User: The target is a bacterial Fe-S oxidoreductase: MKNNIFNGQISGRKEIHTKDKIRFDCHPEVACFTRCCKDADMYLYPYDIIRMKKGLGISSDRFLEQYSIQAIRDNPYFPSLMLKMSDDQEKSCPFLSPEGCTIYKDRPFSCRSYPLERAVARSGDENGRKVLYFIMRHSYCLGHKESREWTVTEWIEDQEMELYNEMNDLWVDIDSTFRVNPWGSQGIDSPALKMAFMACFNIDMFKKFIFESSFLSRFDLPGERIEKLKRSDVELMKFGFDWTKFFLTGSGPLVLTRPETDPS

The starting nanobody, numbered sequentially along its chain, is: EVQLVESGGGLVQPGGSLTLSCAASGFTVSNNIMAWYRQAPGKKRELVAGIMLLGGKFYMDSVKGRFTISRDNAKNSVYLQMNSLRAEDTAVYYCATDTNGLFGGPDVWGQGTLVTVSS

Co-folded model of the target and the binder:
Amino acid sequence: MKNNIFNGQISGRKEIHTKDKIRFDCHPEVACFTRCCKDADMYLYPYDIIRMKKGLGISSDRFLEQYSIQAIRDNPYFPSLMLKMSDDQEKSCPFLSPEGCTIYKDRPFSCRSYPLERAVARSGDENGRKVLYFIMRHSYCLGHKESREWTVTEWIEDQEMELYNEMNDLWVDIDSTFRVNPWGSQGIDSPALKMAFMACFNIDMFKKFIFESSFLSRFDLPGERIEKLKRSDVELMKFGFDWTKFFLTGSGPLVLTRPETDPS
Amino acid sequence: EVQLVESGGGLVQPGGSLTLSCAASGFTVSNNIMAWYRQAPGKKRELVAGIMLLGGKFYMDSVKGRFTISRDNAKNSVYLQMNSLRAEDTAVYYCATDTNGLFGGPDVWGQGTLVTVSS
């Protein structure tokens, strides 16, 4: 539990706390600028898709097709989503330009949070969560030599990480339900796995699915929530998480309306 | 060929018990959400109980505590144990599987088994 990080990295480094200082800055005048955009294993969380597709002005299905690959990595029963690097010799990020990252405001969590690593562990004494912080240091990164200092809290605020942290924590709860192999003998071929993937990652296709069918009539949802699903990708993704938990476990906040099958 | 065959229906006094069985062929019950529905005379078919992919169960409020859904993967079968039966439980009971949208509506149904609870 304490060795679990969102992208499967294990941290044995010294823990830091919210009032501890981080010495770090990254800007175009740092000699290593953009070196981290090459040859990286970049895991993508569900919320990263919302931000990156917005930054690119494309749909989630176009983003997933063009910029992602799926592989079995940390979770043996659900594919990890990873950013597809360019085919060049340096394996450059597809969003790297001579001026830096072309989607900087909407960069994925890994790029946004560096050098801060955040892990969430469940306490063994209750249902509480314990948040742990660590500093990652790439050997090539000269940003650690800059004089600017931040508290952990200041870094989180400056990097606008609050919503990323919230959504990634919700995702970890969903991902944990996959770890017990809910797919049975069908495994990766399971239609339920494909529906879970759509609900968690391909949110624009999930939106079409739920609004262009009788899907939503199956659930007792307040009209206010239904309107939020139309206008907020974050609320839509939270609903996708709720639905995924429901069809796997029967648990969570969703309640069926007890749909009847005979009115055509 | 995909089939669901219900059995175990019959005539029961109020307060009695029945066990309904649903034998599946042509697919694996453990790979699917399985459910029991019922249709009383003159009424629409309604969901009674379901068993989810990870074995979580749900029930309509009027049967909670009296009915139990279960699954036997070795026999590829689903069961509905019905206890403390009431007149309003009289219906044709159907086993169904929802393979398409996970409560978007069942796409395979059995032929049904009649349960009559008469005083």

Advisor: All structures and mutation effects here are computed predictions, not measurements.

User: Is mutating the binder's leucine 54 to glutamine, together with glycine 105 to tyrosine, favourable for binding?

Advisor: In CDR2, Leu54 rests against the target's Val180, Pro182 and Leu248, with a backbone hydrogen bond to Leu248. In CDR3, Gly105 grazes target Arg218. The pair is predicted to be very unfavourable, so the starting design remains the reference. No reliable pose emerges. Glutamine may suit that nonpolar patch poorly, but either mutation could be responsible.

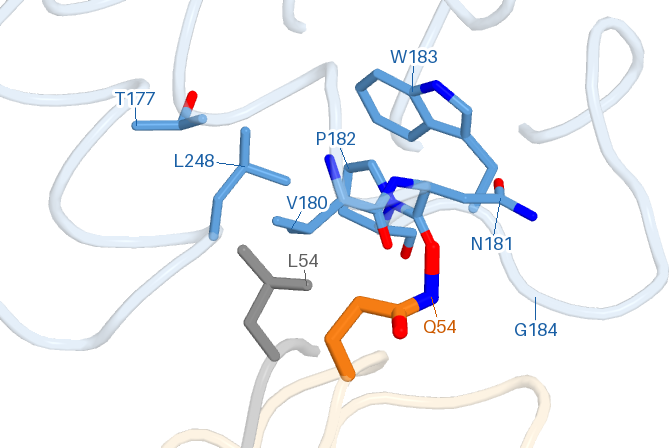
Leucine 54 to glutamine, with the old side chain gray, the new one orange, and target residues including Val180, Pro182 and Leu248 blue. These views use one predicted model apiece and draw its polar contacts as dashes; the discussion ignores those that don't recur across predictions.

User: Does the binder attach better after phenylalanine 103 to serine and glycine 104 to phenylalanine?

Advisor: In CDR3, Phe103 contacts target Phe246, and the Gly104 backbone hydrogen-bonds to target Arg218. This variant is predicted to attach better and becomes the reference. Phe104 keeps that bond and meets the target's Phe246, Phe247 and Leu256, while Ser103 makes only glancing contacts. The relocated ring may cover more hydrophobic surface, though neither mutation is isolated here.

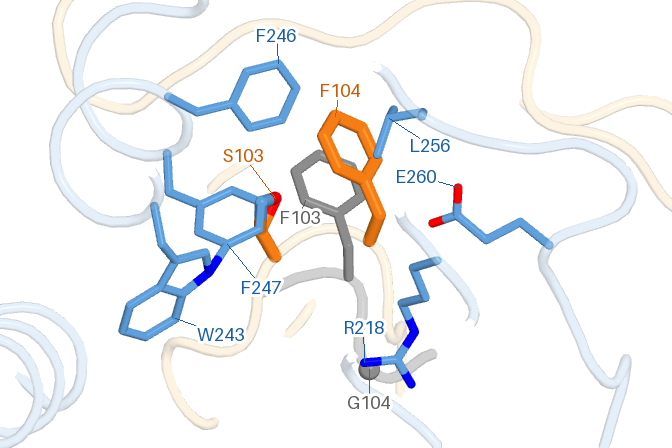
Phenylalanine 103 to serine and glycine 104 to phenylalanine, near target Arg218, Phe246, Phe247 and Leu256.

User: Would threonine 99 to glutamate plus serine 103 to proline make a stronger or weaker candidate?

Advisor: Both CDR3 residues touch the target lightly, Thr99 at Pro191 and Ser103 at Arg218, Trp243 and Phe247. The prediction is a weaker candidate. Neither replacement holds a steady contact, and Asn31 in CDR1 loses its hydrogen bond to the backbone of target Ser185. Either the charge or proline's rigidity might disturb the loop.

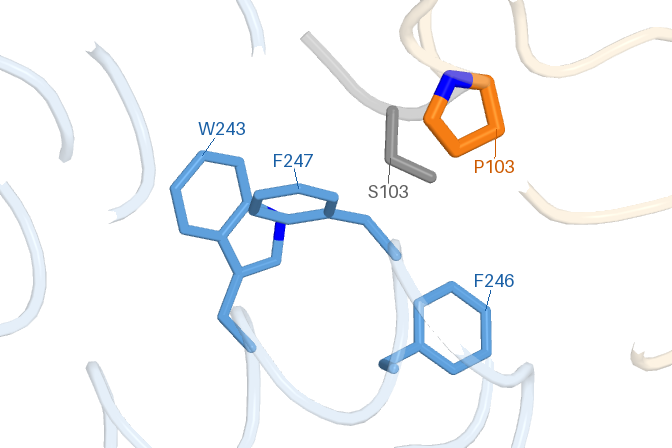
Serine 103 to proline, near target Trp243, Phe246 and Phe247.

User: What is the expected effect of glycine 101 to asparagine?

Advisor: Gly101 in CDR3 skims the target's Pro191, Ala192, Met195 and Trp243. The mutation is expected to diminish binding. Asn101 only brushes target Ala192, Trp243 and Phe247, although framework Leu47 gains contact with target Pro259. A larger, polar side chain probably fits these nonpolar surroundings poorly.

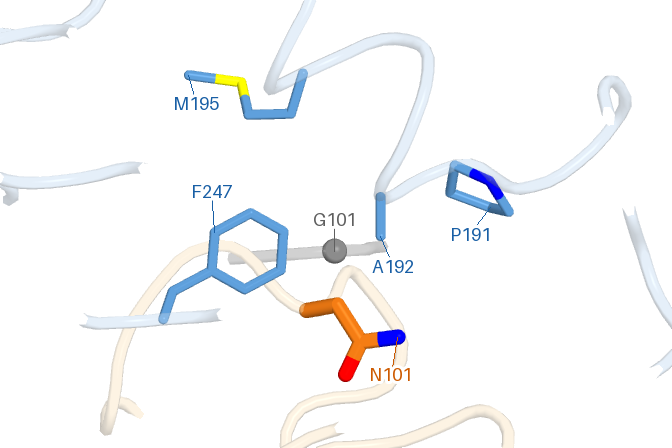
Glycine 101 to asparagine, near target Pro191, Ala192, Met195 and Phe247.

User: Is leucine 53 to tryptophan a favourable change?

Advisor: Leu53 in CDR2 lies against target Leu248. The change is predicted to be strongly unfavourable. The binder cannot be placed with confidence, perhaps because the bulky indole does not fit where leucine does.

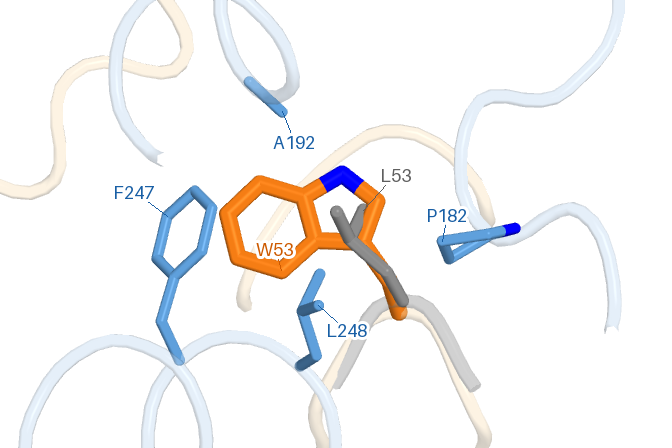
Leucine 53 to tryptophan, near target Pro182, Phe247 and Leu248.

User: Does phenylalanine 58 to isoleucine help the binder attach?

Advisor: Phe58 in CDR2 contacts target Leu256. The variant is modelled as attaching better and becomes the reference. Ile58 meets target Phe246 and Gly250 instead, framework Leu47 picks up Leu256, and binder Met52 loses Phe246. The smaller, branched hydrophobe may let this face settle more snugly.

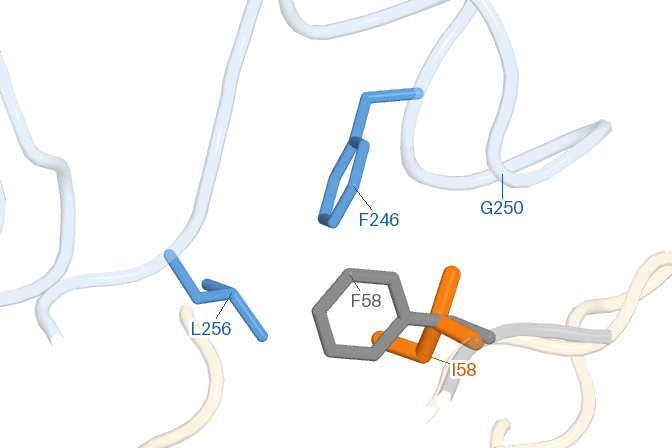
Phenylalanine 58 to isoleucine, near target Phe246, Gly250 and Leu256.

User: Is the serine 103 to isoleucine variant a stronger or weaker candidate?

Advisor: In this reference, Ser103 touches target Phe215 and hydrogen-bonds to Arg218. The variant seems equivalent in the prediction, so serine stays. Ile103 contacts target Phe209 and bonds to Arg218 through its backbone, possibly an even trade.

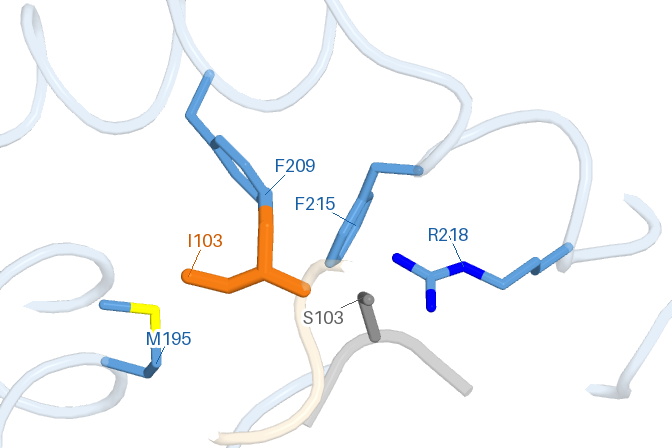
Serine 103 to isoleucine, near target Phe209, Phe215 and Arg218.

User: What should serine 103 to phenylalanine do to binding?

Advisor: This replaces the same serine contacts with target Phe215 and Arg218, and is expected to have essentially no effect. Phe103 regains target Phe246, while binder Leu47 loses target Leu256. Since restoring the ring costs little, the earlier paired gain may owe more to Phe104, though position 58 now differs too.

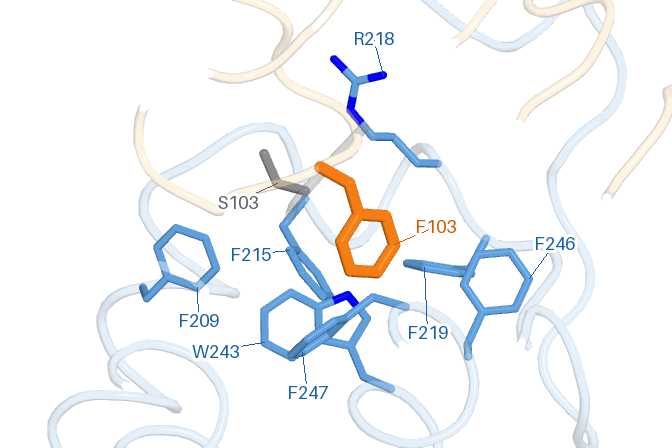
Serine 103 to phenylalanine, near target Phe215, Arg218 and Phe246.

User: Is methionine 52 to serine favourable?

Advisor: Met52 in CDR2 stretches across the target's Phe247, Leu248, Thr249 and Gly250. The prediction is highly unfavourable, with no dependable pose. Serine is probably too short and polar to cover this helix end.

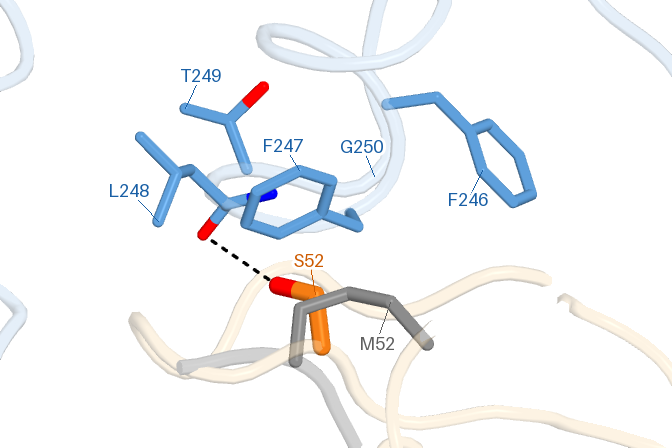
Methionine 52 to serine, beside target Phe246 through Gly250.

User: After glycine 56 to glutamine, does the binder attach better?

Advisor: Gly56 in CDR2 just reaches target Thr249. The binder is predicted to attach far less well. Gln56 sits against Thr249 and binder Phe104 gains contact with target Phe247, so the contacts do not explain the loss. The turn may need glycine's backbone freedom.

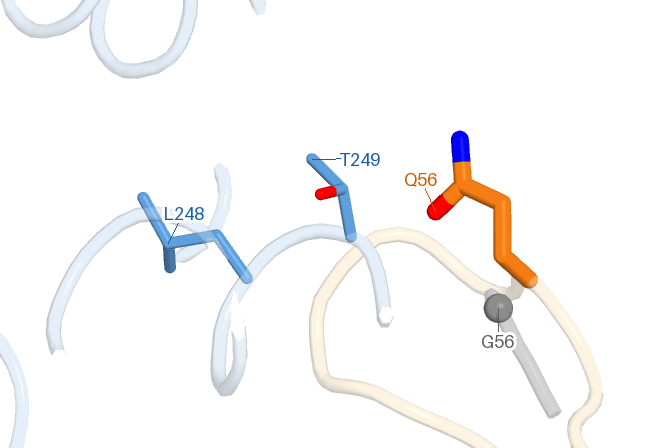
Glycine 56 to glutamine, near target Leu248 and Thr249.

User: Would methionine 52 to asparagine give a stronger or weaker candidate?

Advisor: Met52 covers target Phe247 through Gly250, and the computed result is a much weaker candidate. As with serine, no trustworthy pose appears, which suggests that this stretch needs a long, nonpolar partner.

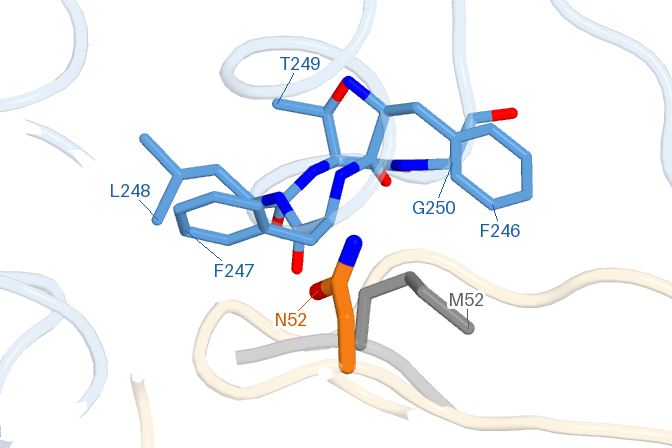
Methionine 52 to asparagine, laid onto the reference pose beside target Phe246 through Gly250.

User: What effect is expected from leucine 53 to valine?

Advisor: Leu53 now contacts target Phe247 and Leu248. Valine is expected to diminish binding greatly. It keeps Leu248 but exchanges Phe247 for target Pro182. Binder Asn31 loses a hydrogen bond to target Ser185 and contact with Gln186, and binder Leu47 leaves target Leu256. With tryptophan also disfavoured, leucine's size and shape seem to matter beyond hydrophobicity alone.

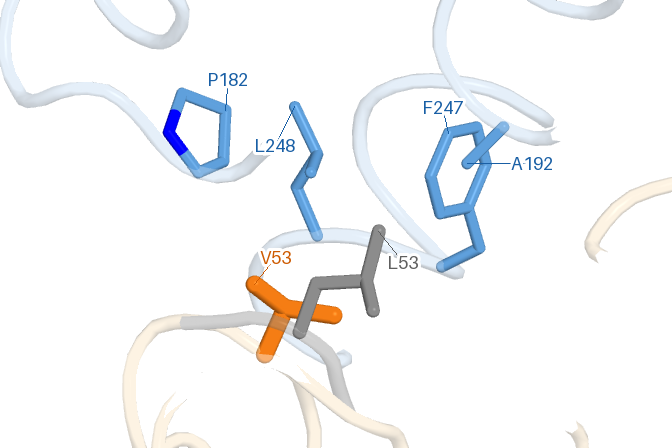
Leucine 53 to valine, near target Pro182, Phe247 and Leu248.

User: Does leucine 102 to phenylalanine count as favourable?

Advisor: Leu102 in CDR3 leans on target Phe247. The mutation is predicted to be favourable, and this variant becomes the reference. Phe102 engages target Phe246 and Leu256 instead, where a broad aromatic ring plausibly fits the hydrophobic surface well.

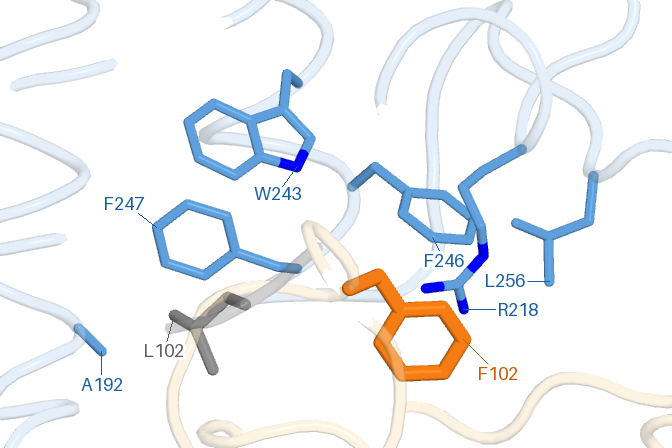
Leucine 102 to phenylalanine, near target Phe246, Phe247 and Leu256.

User: Is the candidate stronger or weaker with threonine 99 to isoleucine?

Advisor: Thr99 has only a faint contact with target Pro191. The candidate is modelled as weaker. Ile99 finds no lasting target contact, so the interface offers little explanation. Threonine may help shape CDR3, which would also fit the variant containing glutamate here.

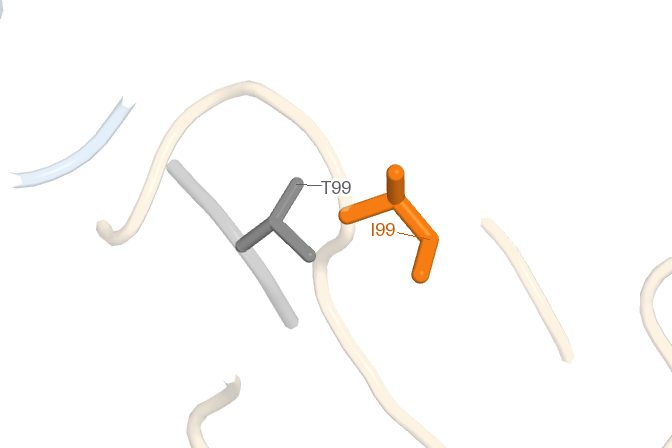
Threonine 99 to isoleucine, with no target residue close enough to be drawn.

User: How is glycine 101 to alanine expected to affect binding?

Advisor: The Gly101 backbone now hydrogen-bonds to target Trp243. No appreciable effect is expected, so glycine stays. Ala101 keeps the bond and nestles against target Trp243 and Phe247, while binder Phe102 gains a backbone hydrogen bond to target Arg218. A methyl group apparently fits where asparagine does not, but the added contacts bring no clear benefit.

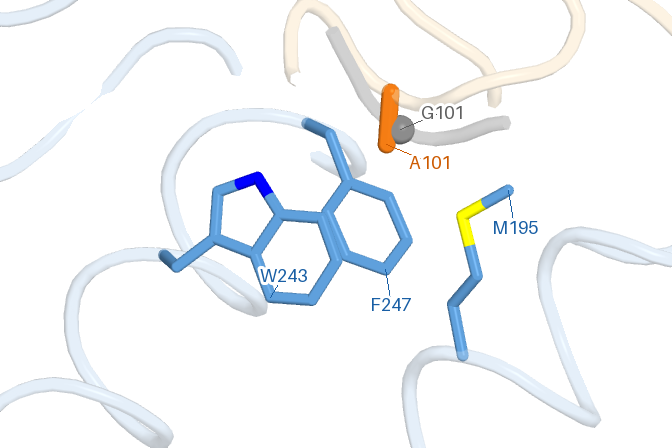
Glycine 101 to alanine, near target Met195, Trp243 and Phe247.

User: Is leucine 54 to phenylalanine favourable?

Advisor: Leu54 still sits among the target's Val180, Pro182 and Leu248, bonded backbone to backbone with Leu248. The change is predicted to be very unfavourable and yields no convincing pose. Phenylalanine is also hydrophobic, so its bulk or shape is the likely problem.

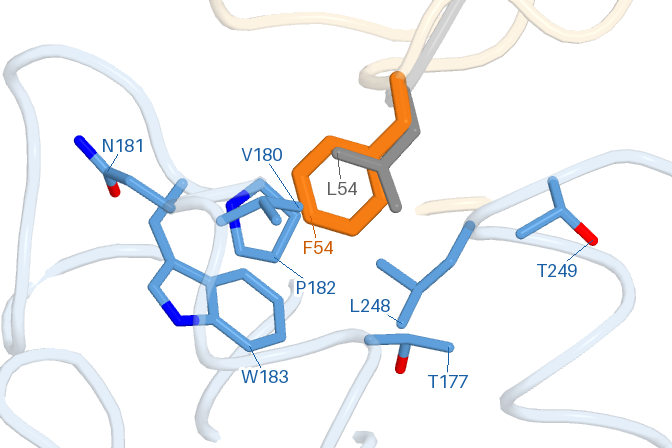
Leucine 54 to phenylalanine, laid onto the reference pose near target Val180, Pro182 and Leu248.

User: Which design is best overall?

Advisor: The best carries phenylalanine 58 to isoleucine, leucine 102 to phenylalanine, phenylalanine 103 to serine and glycine 104 to phenylalanine. It is predicted to bind far better than the start, with a confidently modelled interface.

Its sequence is: EVQLVESGGGLVQPGGSLTLSCAASGFTVSNNIMAWYRQAPGKKRELVAGIMLLGGKIYMDSVKGRFTISRDNAKNSVYLQMNSLRAEDTAVYYCATDTNGFSFGPDVWGQGTLVTVSS

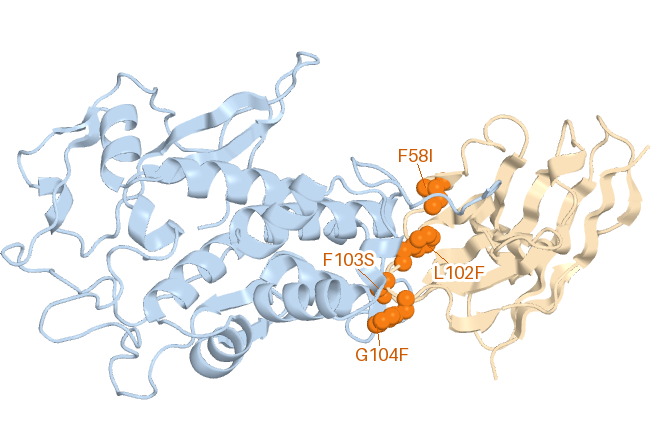
The final complex, with the target pale blue, the binder pale orange and side chains that differ from the start as orange spheres.

User: What does this target want from a binder?

Advisor: The predictions favour closely fitted hydrophobic cover for the target's Phe246 through Gly250 and nearby Leu256. CDR2 supplies much of it through the long Met52, leucines at 53 and 54, and the compact Ile58. Leu54 also reaches target Val180 and Pro182 and bonds to the Leu248 backbone. In CDR1, Ile33 meets target Phe247 and Asn31 hydrogen-bonds to target Ser185.

In CDR3, they favour aromatic rings at 102 and 104. In the final complex, Phe102 covers target Phe246 and Leu256, while Phe104 lies against target Phe209. Binder position 101 does best kept small, with its backbone bonding to target Trp243, whereas 103 accepts serine, isoleucine or phenylalanine.

The predictions argue against short polar residues at binder position 52, resizing Leu53 or Leu54, and asparagine at 101. They also favour keeping Gly56 and Thr99, even though both make little contact with the target.